Biochemist: Which surface of this Gemmatimonadota ribonuclease H does the minibinder cover?

The target sequence: MQTVYIHADESCLGNQKQMQSSPGGAGGLVEIWKDDDWERRDFWLSEPDTTNNRMALSSAIEPLSSLNRRCRIILTSDSQYLVKGINEWRHGWKRSGWKRKAGEILNLDLWKQLDILVERHEVVARWVRGHDGHPENEYVDFLATTAAADQSTSGGLTNSGFIEWLCEQRENGKFLDYMEFQRPENRFGS

The starting binder: RRRRRRDDEEDEEELRRLYPSFRSAFRAFKRARERGRGRALQRARRELLELILQASQLSARLGARGAGIFSAEQRADFREAERLLYWI

Structural biologist: The binder's second helix lies across the target's strand at Leu45 to Glu47, the loop from Gln151 to Thr158, and helical faces around Glu62 and Ile116. Its C-terminal tail reaches the target's Val30, Ile32 and Leu67. All structures and binding effects here come from computation, not measurement.

Biochemist: Each step changes the template, the best design so far. In its second helix, Arg45 pairs with the target's Glu62, hydrogen-bonds to Ser66 and lies against Gly155 and Gly156. Does R45S hurt or help?

Structural biologist: It hurts predicted binding badly, leaving no reliable docked arrangement. Serine probably lacks the reach and charge to bridge those sites.

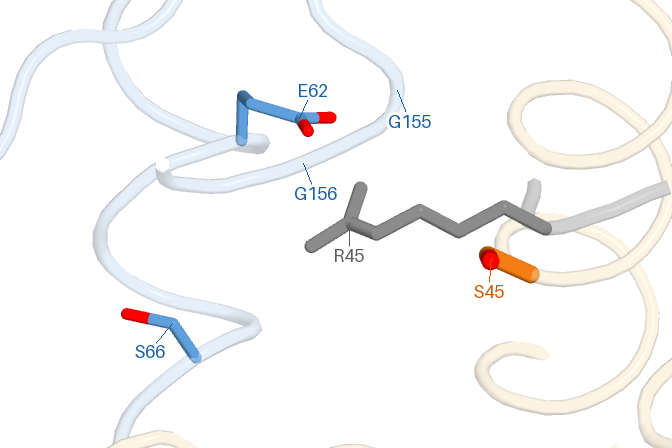
R45S beside the target's Glu62, Ser66, Gly155 and Gly156, with the old side chain gray, the new orange and target residues blue. The close-ups each come from a single predicted structure, whose polar contacts are dashed; the text counts only contacts that most of the models share.

Biochemist: Binder Arg39 hydrogen-bonds to the target's Ser46 backbone and Gln151, and rests on Pro48. What is the outcome of R39F?

Structural biologist: No meaningful predicted shift. The ring packs against the same residues, perhaps offsetting the lost hydrogen bonds.

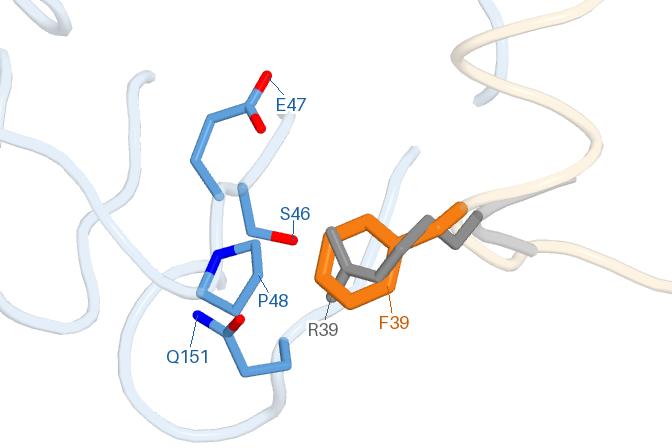
R39F with the target's Ser46, Glu47, Pro48 and Gln151.

Biochemist: Arg37, in a binder loop, hydrogen-bonds to the target's Ser154 backbone and Thr158. Is weaker binding predicted for R37Q?

Structural biologist: No, comparable binding is expected. Glutamine holds no lasting contact, so those bonds seem dispensable.

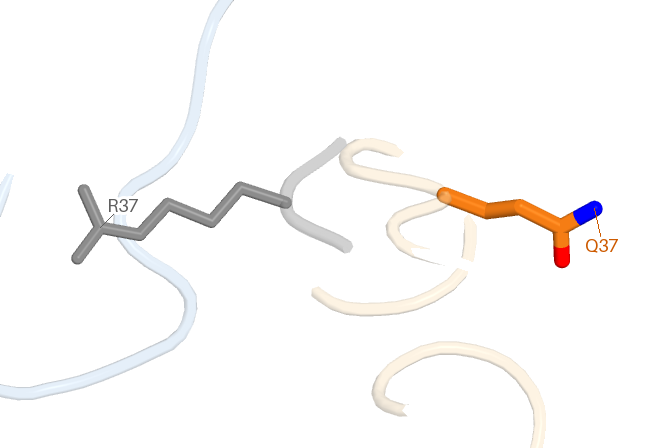
R37Q, with the old binder overlaid on the new pose and no target residue close enough to draw.

Biochemist: Binder Glu50 only grazes the target's Gln113. Does E50K hurt or help?

Structural biologist: Neither, in the prediction. Lysine finds no steady partner, which suggests charge matters little here.

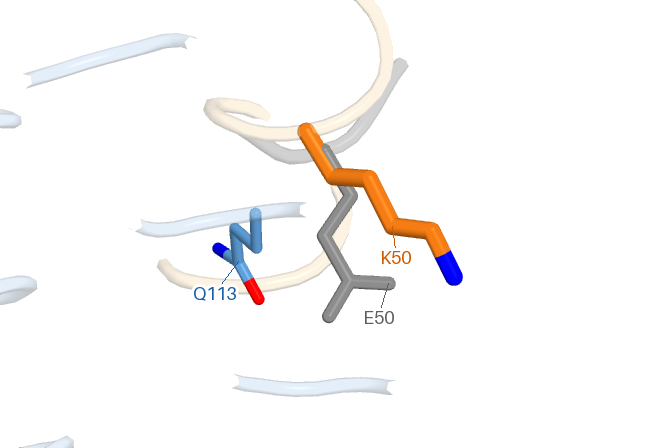
E50K near the target's Gln113.

Biochemist: The binder's terminal Ile88 sits against the target's Ile32, Leu67 and Arg69, with a backbone hydrogen bond to Asn68. What comes of I88T?

Structural biologist: A large predicted reduction, with no dependable pose. Smaller, polar threonine presumably cannot cover this greasy patch.

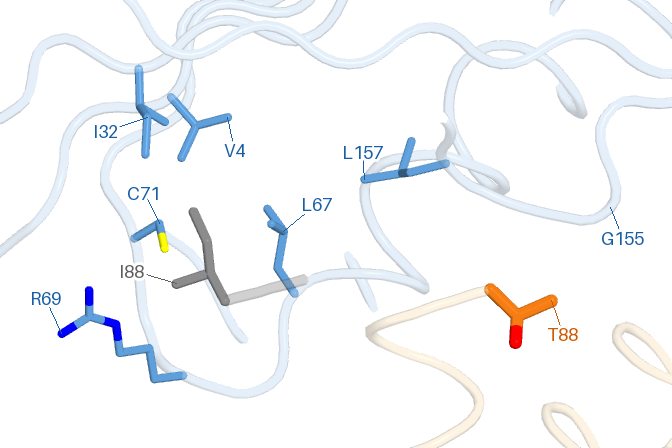
I88T overlaid on the earlier pose, among target residues including Ile32, Leu67 and Arg69.

Biochemist: Binder Gln57 leans on the target's Ile116. Is Q57I expected to bind less well?

Structural biologist: No, better binding is expected, and this becomes the template. A nonpolar neighbor may suit Ile116, but the new isoleucine only brushes it, so the contacts hardly explain the gain.

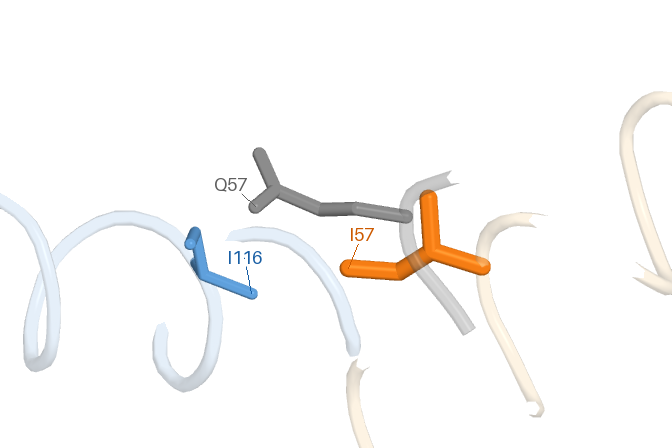
Q57I beside the target's Ile116.

Biochemist: Back at binder Glu50, on the fringe of the target's Gln113, does E50G hurt or help?

Structural biologist: Neither, as modelled. Glycine makes no steady contact; like lysine, it suggests this side chain contributes little.

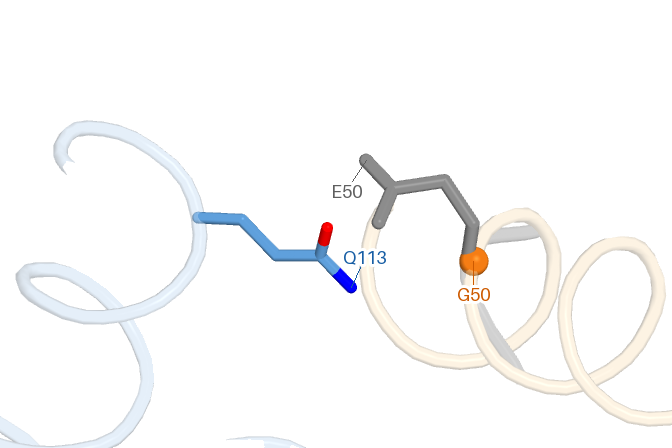
E50G near the target's Gln113.

Biochemist: Binder Leu49 rests on the target's Ser65. What is the outcome of L49K?

Structural biologist: A large predicted reduction. Yet lysine pairs with the target's Glu62 and hydrogen-bonds to Ser65 and Ser66. Meanwhile binder Arg45 loses Ser66 and bonds to the target's Gly155 backbone, so lysine may be competing for its partners. Extra polar contacts need not mean a better interface.

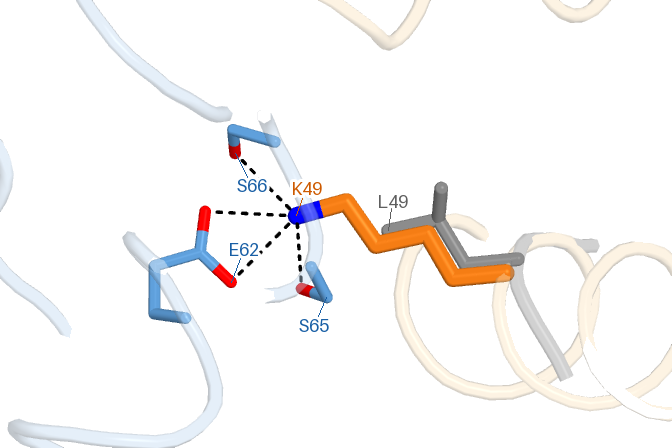
L49K with the target's Glu62, Ser65 and Ser66.

Biochemist: Binder Gln42 packs against the target's Leu45 and Thr153, and hydrogen-bonds to Glu47, Thr153 and the Ser46 backbone. Is weaker binding expected from Q42F?

Structural biologist: Yes, much weaker binding is predicted. The ring keeps the packing but loses the hydrogen bonds, and binder Arg37 and Arg39 lose some too. Binder Arg46 gains a salt bridge to the target's Glu62, but the amide apparently organizes a network that this cannot replace.

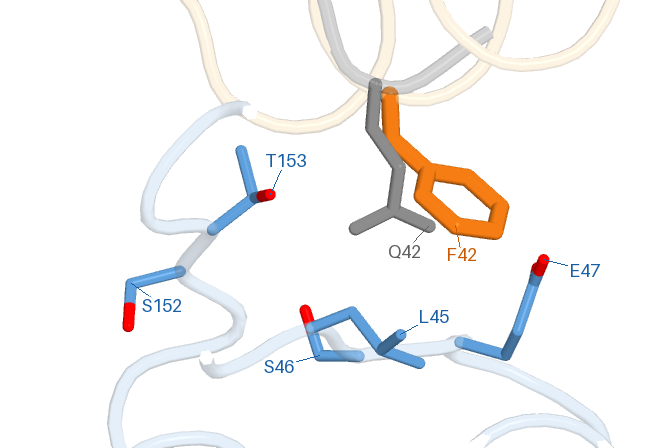
Q42F with the target's Leu45, Ser46, Glu47 and Thr153.

Biochemist: In the template, Leu53 contacts the target's Ile116 and Arg120. Does L53E hurt or help?

Structural biologist: Neither, by the prediction. Glutamate trades that packing for a salt bridge to Arg120, perhaps an even exchange, though contacts also rearrange around the target's Thr153 and Ser154.

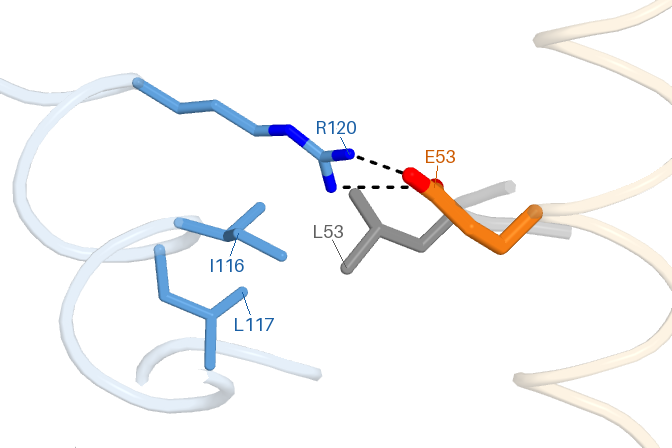
L53E with the target's Ile116, Leu117 and Arg120.

Biochemist: Ala60, further along that binder helix, has no steady contact. What comes of A60E?

Structural biologist: A predicted improvement, so the template now carries Q57I/A60E. Glutamate forms a salt bridge with the target's Arg120. Unlike at position 53, no packing is surrendered for it, which probably explains the gain.

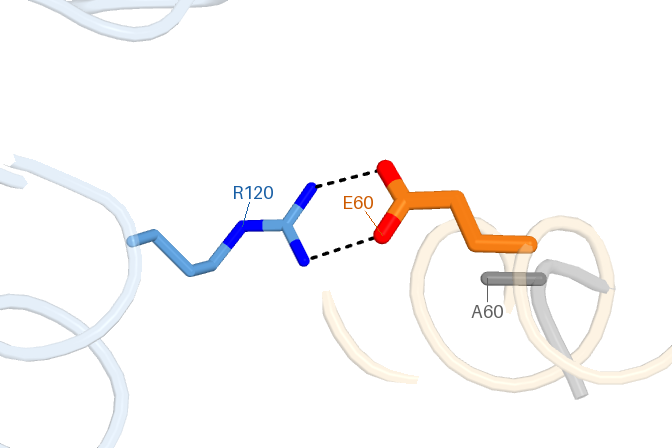
A60E with the target's Arg120.

Biochemist: Binder Arg39 now pairs with the target's Glu47, besides touching Ser46, Pro48 and Gln151. Is R39E predicted to bind less well?

Structural biologist: Yes, weaker binding is expected. Glutamate loses these contacts, and binder Arg37 lets go of the target's Ser154 and Thr158. Since phenylalanine is tolerated, repulsion from Glu47 or lost packing seems likelier than a strict need for positive charge.

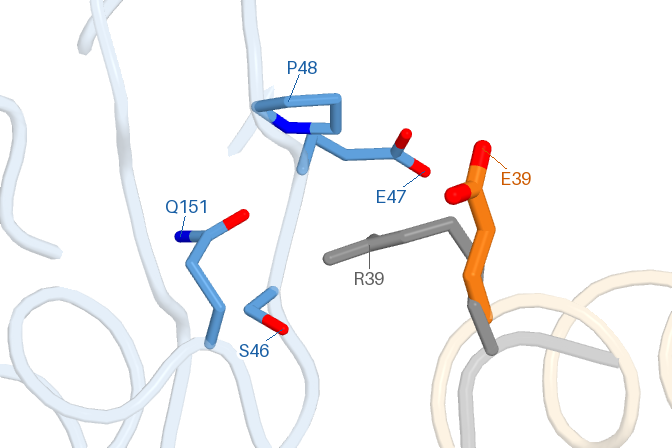
R39E with the target's Ser46, Glu47, Pro48 and Gln151.

Biochemist: Binder Ile88 still sits on the target's Ile32 and Leu67, its backbone bonded to Asn68. Does I88L hurt or help?

Structural biologist: Neither, as computed. Leucine keeps all of that. Set beside threonine, it suggests hydrophobic bulk matters more than branching.

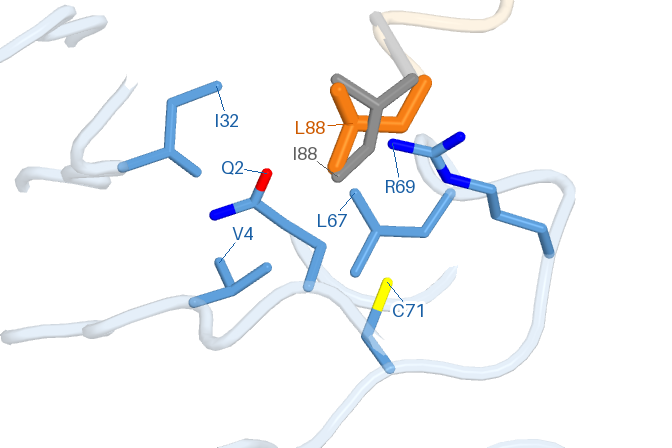
I88L among target residues including Val4, Ile32 and Leu67.

Biochemist: Tyr86, in the binder's tail, lies against the target's Ser66 and Asn68. What is the outcome of Y86T?

Structural biologist: A predicted reduction. Threonine touches the same residues, so the partners don't explain it; the broad ring may simply cover more surface.

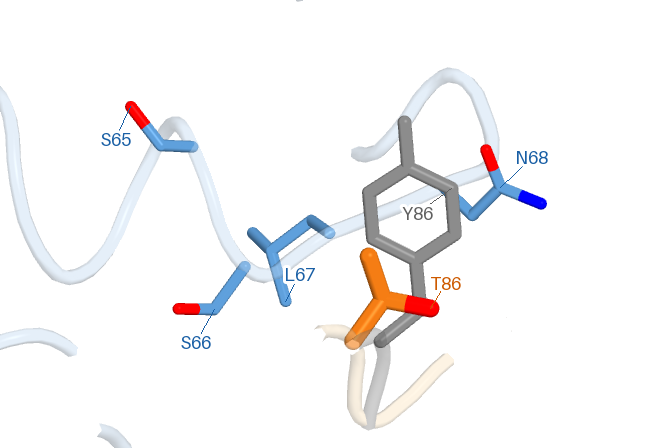
Y86T beside the target's Ser65, Ser66, Leu67 and Asn68.

Biochemist: Leu85, in the binder's fourth helix, skims the target's Ser66. Is weaker binding predicted for L85V?

Structural biologist: No, comparable binding is expected. Valine skims it too, so there is probably little to lose.

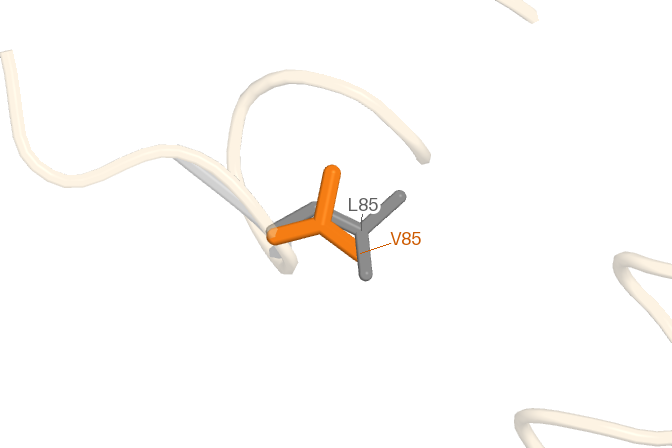
L85V, with no target residue close enough to draw.

Biochemist: Asp7, in the binder's first helix, has no lasting target contact. Does D7E hurt or help?

Structural biologist: Neither, in the prediction. Glutamate keeps the charge and likewise finds no partner. Binder Arg39 slips off the target's Pro48, without evident cost.

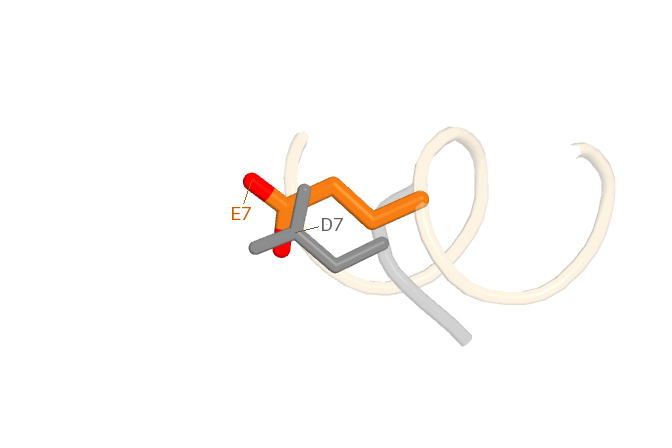
D7E, with no target residue close enough to draw.

Biochemist: Which design comes out best?

Structural biologist: Q57I/A60E, with a confidently modelled interface and far better predicted binding than the start.

Its sequence: RRRRRRDDEEDEEELRRLYPSFRSAFRAFKRARERGRGRALQRARRELLELILQASILSERLGARGAGIFSAEQRADFREAERLLYWI

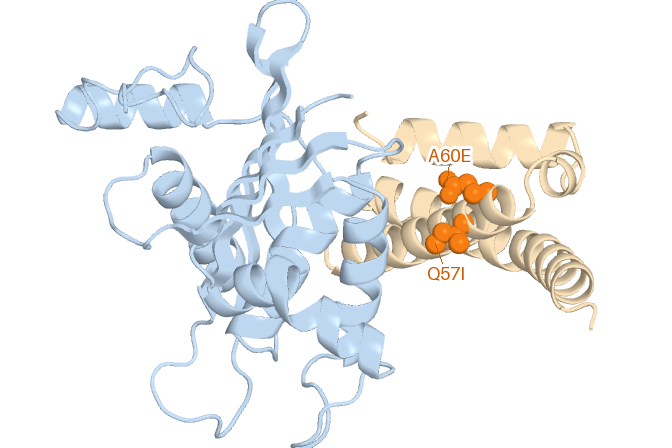
The final complex, with the target pale blue, the binder pale orange and the changed side chains as orange spheres.

Biochemist: So what does this target want from a binder?

Structural biologist: Along the binder's second helix, the predictions favor Gln42 bonding to the target's Ser46, Glu47 and Thr153, and Arg45 reaching Glu62 and Ser66. Further on, they favor isoleucine at binder position 57, near the target's Ile116, and glutamate at 60, facing Arg120. In the tail they favor tyrosine at 86 and isoleucine or leucine at 88. Binder Trp87 packs against the target's Val30, Ile32 and Leu157, but no step tests it.

Binder positions 7, 37, 50, 53 and 85 tolerate the changes tried, and 39 takes arginine or phenylalanine. The predictions argue against an acid at 39, an aromatic ring replacing the amide at 42, lysine crowding in at 49, and small polar side chains at 45, 86 or 88.